# Nanobody substitutions against a cytochrome c5 family protein

Target, a cytochrome c5 family protein: MTRDAIEKRIEPLGQHYVAGENGDQQQAASGDPRSGQAVYDQFCAACHTSGVMGAPKLNNESDWEPRLAQGMETVLRHAVEGYNAMPPKGTCSDCSEDEIQAAIDYMIEDI

Starting nanobody binder, numbered sequentially along its chain: QVQLVESGGGLVQAGGTLKLSCAASGSGSFAARAAWYRQAPGKQRELVASIYGRKFTEYADSVKGRFTISKDNAENTLYLRMNSLKPEDTAVYYCKAVIRIGPREYTYWGQGTQVTVSS

Predicted structure:
């Protein structure tokens, strides 16, 4: 298990674009944001992997195209506020809007 | 150690074409979302175009039909093809991309490339 030693993530990583070197680089979310895949796996997969109750399926172009045609702003708003059978934020009450956007981005990454 | 490096800017006459590139170097990879922004002198930075996943795109109304954003994940490079350029397109163009490094995603900006369109 030597990859931790290679990453050297304890404190000294400030010089390697870990939070401390963000002149022209910025985190959209504060603190410790989860990846879109992490949010998806924990909160979204139960419905979006198999398309439960009309949920658009992960990486399924025909499911996603009509939703994306409404615009990404609308897609994000529906995910955050809830829409039809989808609960607000997919029940992730502590997800930021940026984390919800990241989960949407993950679901459409390959289409 | 991720750097986003823009290239392809320069001076062009109105009606001309330029293709901007934004190459990501270092240990990260593009996540699903990337974009081009621009900042004209004395104005705020504005969104020009976004790409989501492989092919879903959105454009500012002022550039629709003239600009095309695309991304090559194998080359880790984002593009903006700009046709029918107008003097009001004069600005510094910046790429912005979400980069995955390990279990986390970070947003990076490039340093910018100047585009100047003469009348």
């Amino acid at each position: 298990m030597t990859r931790d030693a290679i990453e050297k993530r304890i404190e000294p990583l400030g010089q390697h674009y870990v939070a401390g070197e963000n002149g022209d680089q910025q985190q959209a979310a504060s603190g410790d944001p989860r990846s879109g895949q992490a949010v998806y796996d924990q909160f979204c997969a139960a419905c979006h992997t198999s398309g439960v109750m009309g949920a658009p399926k992960l990486n399924n172009e025909s499911d996603w195209e009509p939703r994306l045609a409404q615009g990404m702003e609308t897609v994000l708003r529906h995910a955050v506020e809830g829409y039809n059978a989808m609960p607000p934020k997919g029940t992730c009450s502590d997800c930021s809007e940026d984390e919800i956007q990241a989960a949407i981005d993950y679901m459409i990454e390959d289409i | 150690q991720v750097q986003l490096v823009e290239s392809g800017g320069g001076l062009v006459q109105a009606g001309g074409t330029l293709k901007l590139s934004c190459a990501a170097s270092g240990s990260g990879s593009f996540a699903a979302r990337a974009a081009w922004y621009r900042q004209a002198p004395g104005k705020q930075r504005e969104l020009v175009a976004s790409i989501y996943g492989r092919k879903f795109t959105e454009y500012a109304d002022s550039v629709k039909g003239r600009f095309t954003i695309s991304k090559d994940n194998a080359e880790n490079t984002l593009y903006l093809r700009m046709n029918s350029l107008k003097p009001e397109d004069t600005a510094v163009y910046y790429c912005k991309a979400v980069i995955r490094i390990g279990p986390r995603e970070y947003t990076y900006w490039g340093q910018g490339t100047q585009v100047t369109v003469s009348s």

All structures and binding effects here are predictions from computed interfaces, not measurements.

## Mutant 1

Does E58I, in the binder's CDR2, compromise predicted binding?

Result: It doesn't; it strengthens it. E58 hydrogen-bonds to the backbone of target M72, whereas I58 rests against target L68. The binder shifts: its R33 gains contact with target M72 and its Y52 with target L68, while its R54 leaves target I111. Better coverage of this hydrophobic patch probably outweighs the lost hydrogen bond. This mutant becomes the parent sequence, on which further substitutions are made and judged.

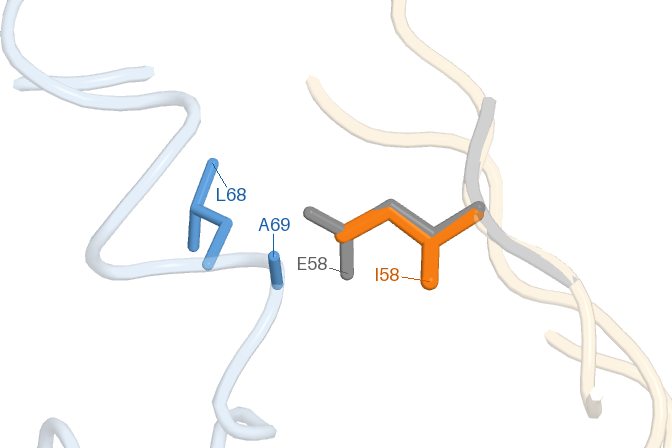
E58I near target L68 and A69, with the old binder laid onto the new pose (old side chain gray, new orange, target residues blue). These views use one predicted model apiece and draw its polar contacts as dashes; the text goes by what most predictions agree on, which may be fewer bonds.

## Mutant 2

Does F56M, in CDR2, hurt or help predicted binding?

Result: Neither. Methionine touches the same target residues as phenylalanine (E61, E65, L68 and I111), and a shift brings binder I58 against target A69. A flexible hydrophobic chain apparently substitutes for the ring. The parent sequence keeps F56.

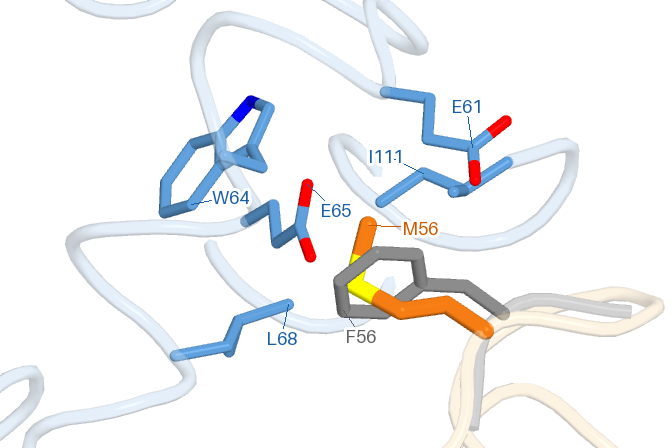
F56M among target E61, W64, E65, L68 and I111.

## Mutant 3

Relative to the parent sequence, is the CDR2 mutant K55S a tighter or a looser binder?

Result: Neither; predicted affinity is about the same. K55 forms a salt bridge with target E61 and a backbone-to-backbone hydrogen bond with target I111. In a shifted pose, serine only grazes I111, so both interactions seem dispensable. K55 stays.

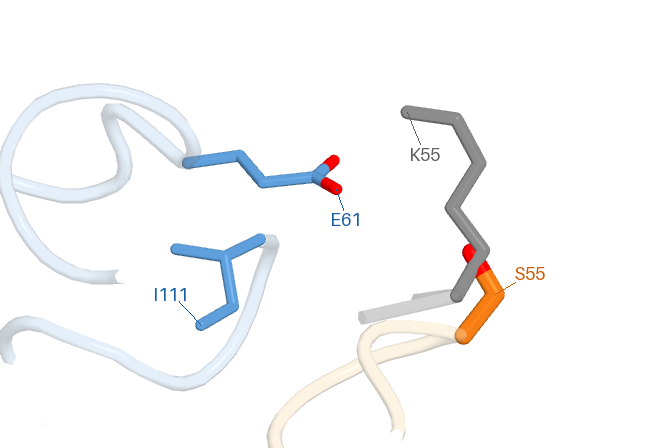
K55S beside target E61 and I111.

## Mutant 4

Does R33Q, in CDR1, compromise binding?

Result: No, predicted binding is intact. R33 lies against target M72, Q101 and D105, forming a salt bridge with the aspartate. Glutamine keeps the M72 contact and hydrogen-bonds to D105, suggesting that a neutral donor with enough reach can replace the charge. The parent sequence is unchanged.

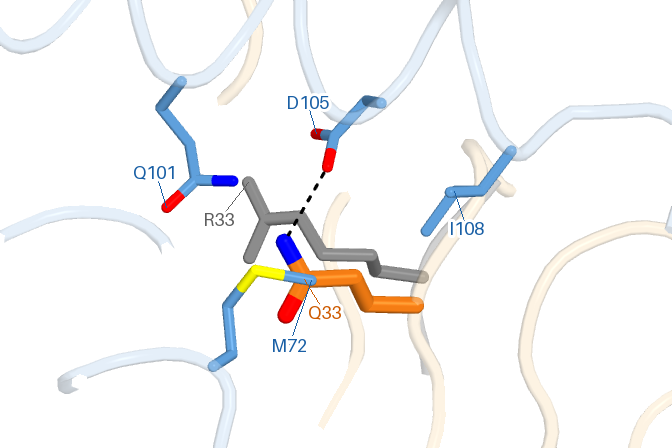
R33Q with target M72, Q101, D105 and I108.

## Mutant 5

Does pairing Y52N with F56W, both in CDR2, hurt or help predicted binding?

Result: It hurts greatly. In the parent sequence, Y52 covers target L68, M72 and I108, and F56 also reaches L68. The mutant cannot be placed reliably, so its contacts are unknown. Asparagine may leave hydrophobic surface uncovered and tryptophan may be too bulky, but their effects cannot be separated. Neither is kept.

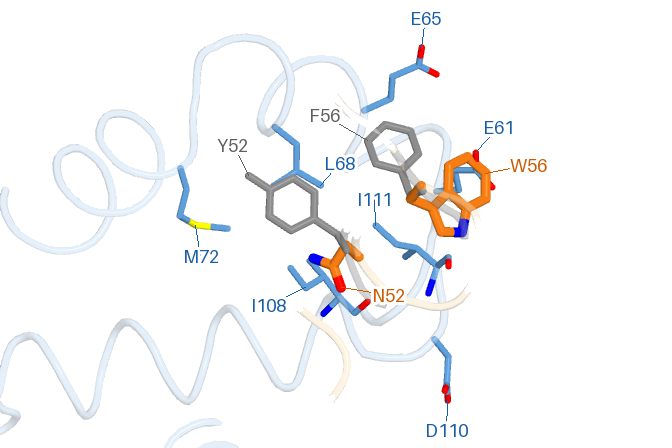
Y52N and F56W laid onto the parent pose, near target E61, E65, L68, M72, I108 and I111.

## Mutant 6

With Y52S in CDR2 and R100S in CDR3, is the binder predicted to be tighter or looser?

Result: Far looser. Short serines replace both the ring that covers the target's hydrophobic patch and the arginine that pairs with target E109. No dependable pose emerges, and either loss could be responsible. Both substitutions are dropped.

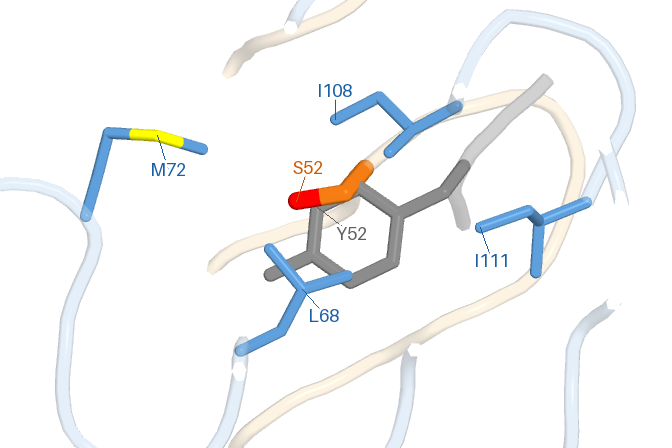
Y52S facing target L68, M72, I108 and I111.

## Mutant 7

Does R33G compromise binding?

Result: Yes, predicted binding is weaker. Glycine has no side chain to reach target M72, Q101 or D105, and the binder's placement becomes uncertain. Since glutamine is tolerated, lost contact or a more flexible CDR1 is a likelier cause than lost charge alone. R33 stays.

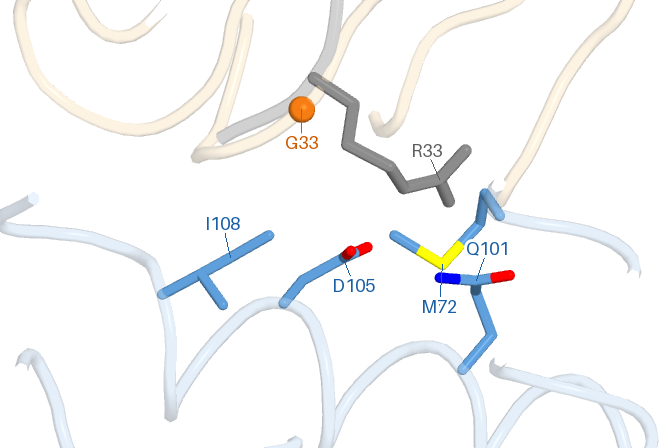
R33G with target M72, Q101, D105 and I108.

## Mutant 8

Does F56V, together with K96L in CDR3, hurt or help predicted binding?

Result: Neither. The smaller valine retains target E61, E65 and I111 but loses L68. Binder position 96 makes no lasting contact either way. As the pose shifts, binder A32, I58 and R104 gain contacts with target E109, A69 and the P33 backbone, respectively, while binder R33 leaves target M72. These changes may cancel out, and the parent sequence stands.

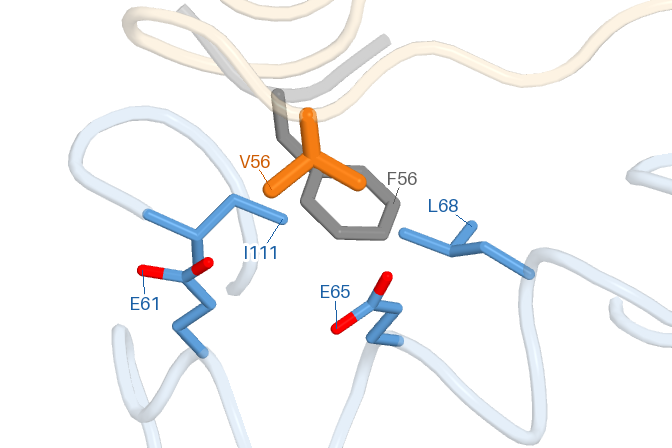
F56V among target E61, E65, L68 and I111.

## Mutant 9

Is the CDR3 mutant Y106L a tighter or a looser binder than the parent sequence?

Result: Neither; predicted affinity roughly matches. Y106 only brushes target H16, and leucine makes no persistent contact, so the ring probably contributes little. The substitution is not carried forward.

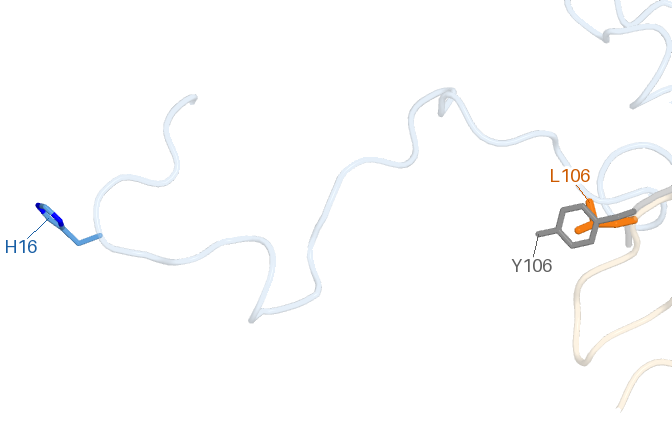
Y106L near target H16.

## Mutant 10

Does F56P compromise binding?

Result: Yes, predicted binding is severely compromised. The ring that sits against target E61, E65, L68 and I111 is gone, and no reliable pose is found. Because the small valine is tolerated, proline's backbone constraint on CDR2 is a likelier cause than its size. It is discarded.

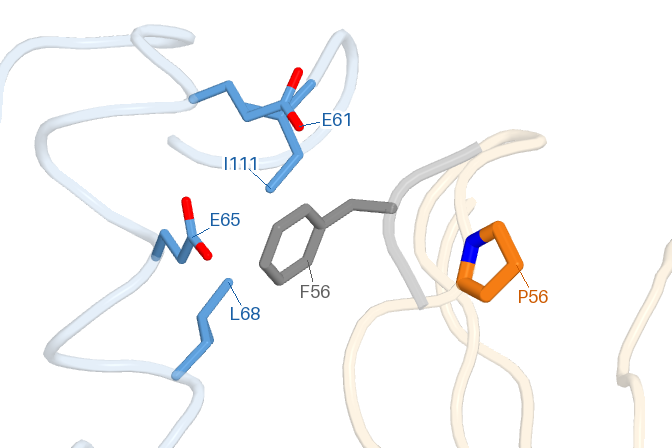
F56P laid onto the parent pose, with target E61, E65, L68 and I111.

## Mutant 11

Does combining R33L in CDR1 with R104Y in CDR3 hurt or help predicted binding?

Result: It hurts greatly. Binder R33 and R104 form salt bridges with target D105 and D32, respectively. Neither replacement is charged, and leucine also lacks glutamine's ability to hydrogen-bond through its side chain. Losing both acid pairings may explain the drop, but the pose is uncertain and neither substitution is tested alone. Both arginines stay.

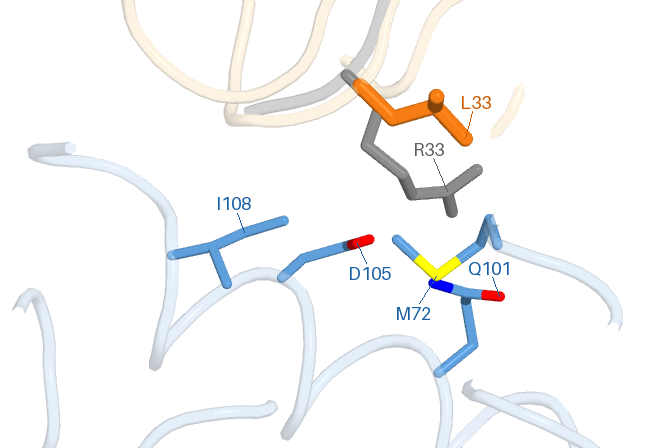
R33L with target M72, Q101, D105 and I108.

## Mutant 12

Does Y106K make a tighter or a looser binder?

Result: Neither; expected affinity is about the same. Lysine gives up tyrosine's faint contact with target H16 and finds no stable partner. A positive charge seems to add little without an acid to pair with. Y106 stays.

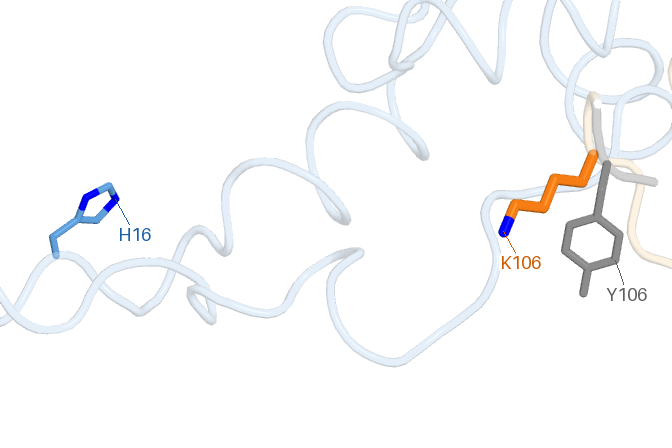
Y106K near target H16.

## Mutant 13

Do F56W and Y106F together compromise binding?

Result: Yes, predicted binding is far weaker. The mutant has no trustworthy pose. Since binder position 106 tolerates leucine and lysine, suspicion falls on tryptophan, which may crowd the space between target E61, E65, L68 and I111. Mutant 5 fits this inference, although F56W is not isolated in either case. Neither substitution is kept.

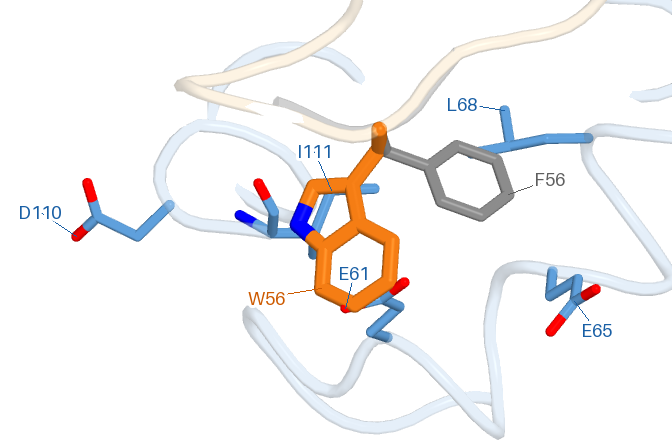
F56W laid onto the parent pose, with target E61, E65, L68, D110 and I111.

## Mutant 14

Does I58Y combined with R104A hurt or help predicted binding?

Result: It hurts. Y58 meets target A69 and G71 instead of L68, and A104 loses the salt bridge with target D32. In the shifted pose, binder F56 leaves target E61 and binder A32 gains target E109, but binder E105 also approaches that glutamate, bringing like charges together. Altered packing and poorer charge pairing may both contribute. The parent sequence stands.

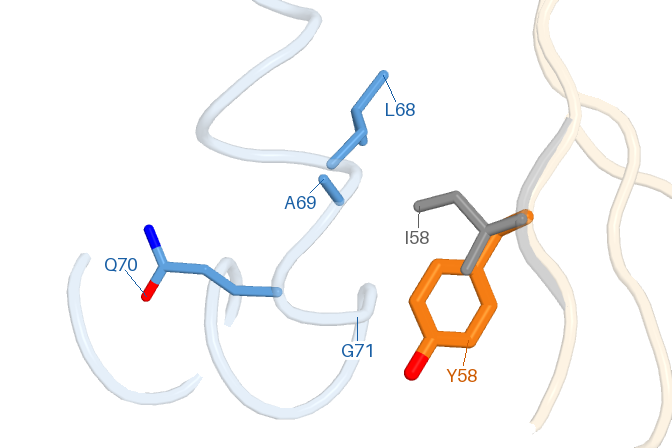
I58Y near target L68, A69, Q70 and G71, with the old binder laid onto the new pose.

## Mutant 15

With V98L and E105D, both in CDR3, is the binder predicted to be tighter or looser?

Result: Tighter. V98 scarcely reaches target D105, whereas the longer leucine settles against it as the pose adjusts. The binder's own residue 105 has no lasting contact as either acid. The contacts point toward V98L, but an indirect effect of E105D cannot be excluded. Both enter the parent sequence.

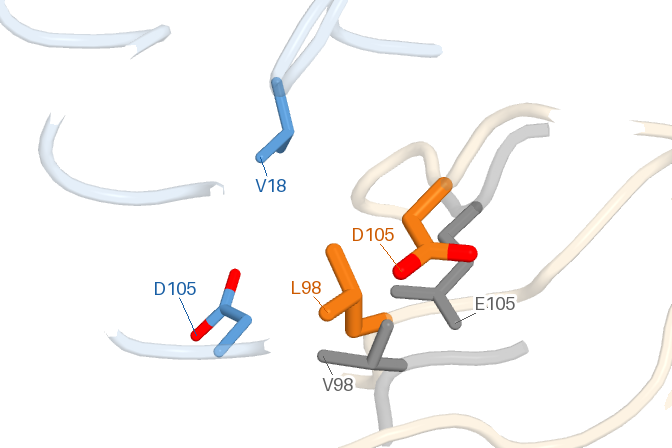
Binder V98L and E105D, with target V18 and D105.

## Mutant 16

Does R33S compromise binding?

Result: Yes, predicted binding falls sharply. In the current parent sequence, R33 contacts target Q101 and forms a salt bridge with target D105. Serine, in a shifted pose, only skims target M72 and D105. Though polar, it is probably too short to engage the aspartate as arginine and glutamine do. R33 stays.

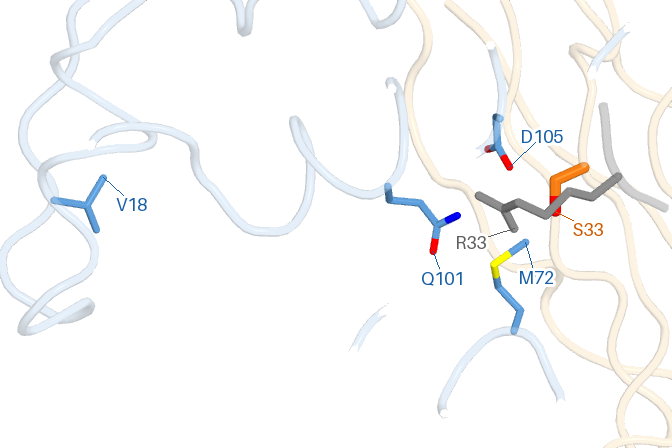
R33S with target V18, M72, Q101 and D105.

## Mutant 17

Does F56L hurt or help predicted binding?

Result: It helps. Leucine keeps target E61, E65 and I111 but loses L68. With the pose shifted, binder I58 also leaves L68, and binder R33 loses its packing against target D105 while keeping the salt bridge. These losses do not explain the gain, though leucine's shape may simply fit better. F56L joins the parent sequence.

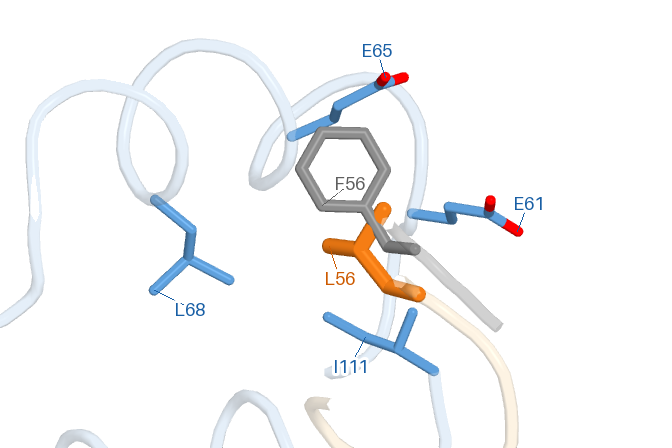
F56L among target E61, E65, L68 and I111.

## Mutant 18

Do S29T in CDR1 and T107D in CDR3 make a tighter or a looser binder?

Result: Neither; predicted affinity is about the same. Binder position 29 has no regular partner before or after, and D107 loses only threonine's glancing contact with target Y17. The pose shifts, but both positions appear peripheral. Neither substitution is kept.

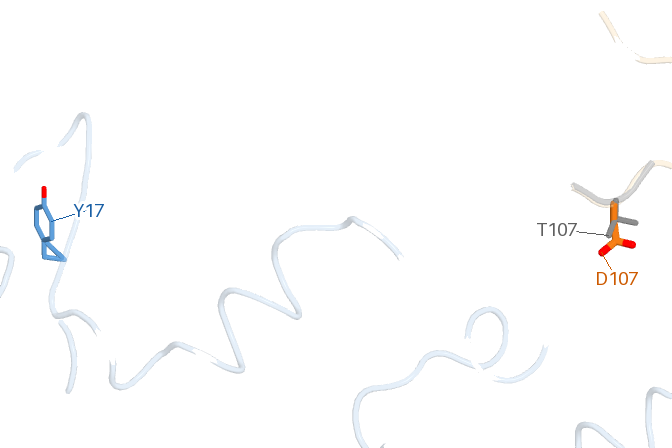
T107D near target Y17.

## Mutant 19

Does L98I compromise binding?

Result: Yes, predicted binding is weaker. Isoleucine does not maintain leucine's contact with target D105, and in the shifted pose binder R104 loses its packing against target D32. Like valine, isoleucine branches close to the backbone, so leucine's more distant branch may be what fills this space. L98 stays.

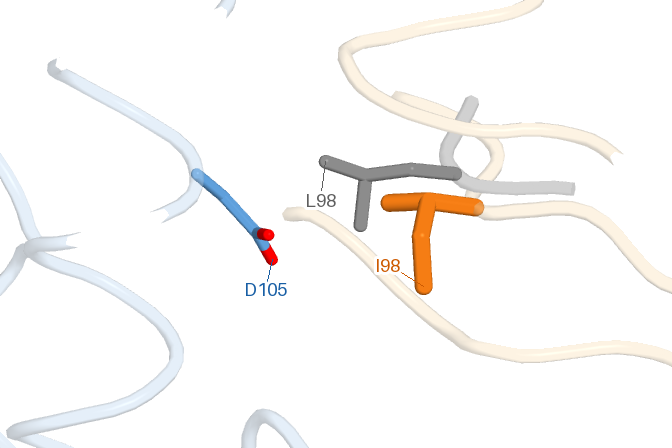
L98I beside target D105.

## The resulting design

The best design carries F56L, I58 from E58I, and the pair V98L and E105D. It is predicted to bind far better than the starting nanobody, with moderate confidence in the modelled interface.

Final sequence: QVQLVESGGGLVQAGGTLKLSCAASGSGSFAARAAWYRQAPGKQRELVASIYGRKLTIYADSVKGRFTISKDNAENTLYLRMNSLKPEDTAVYYCKALIRIGPRDYTYWGQGTQVTVSS

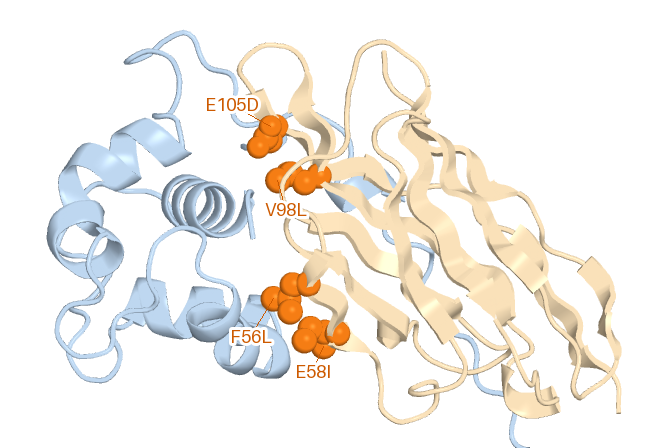
The whole final complex, with the target pale blue, the binder pale orange and side chains that differ from the start as orange spheres.

## What this target wants from a binder

The predictions favor hydrophobic CDR2 side chains against the target's helices. Binder Y52 covers target L68, M72 and I108, although it is only ever replaced alongside another residue. Binder position 56 does best with leucine, beside target E61, E65 and I111. Position 58 does better with isoleucine than glutamate, ending against target A69.

The target's acids are met mainly by long, basic side chains. Target D105 favors a long hydrogen-bond donor at binder position 33, arginine or glutamine, and leucine at position 98. Binder R100 and R104 pair with target E109 and D32 and seem worth keeping, though that evidence comes from double substitutions. Binder positions 29, 55, 96, 106 and 107 tolerate the changes tried.

The predictions argue against glycine or serine at binder position 33, proline and probably tryptophan at 56, isoleucine at 98 and, less certainly, small polar residues at 52.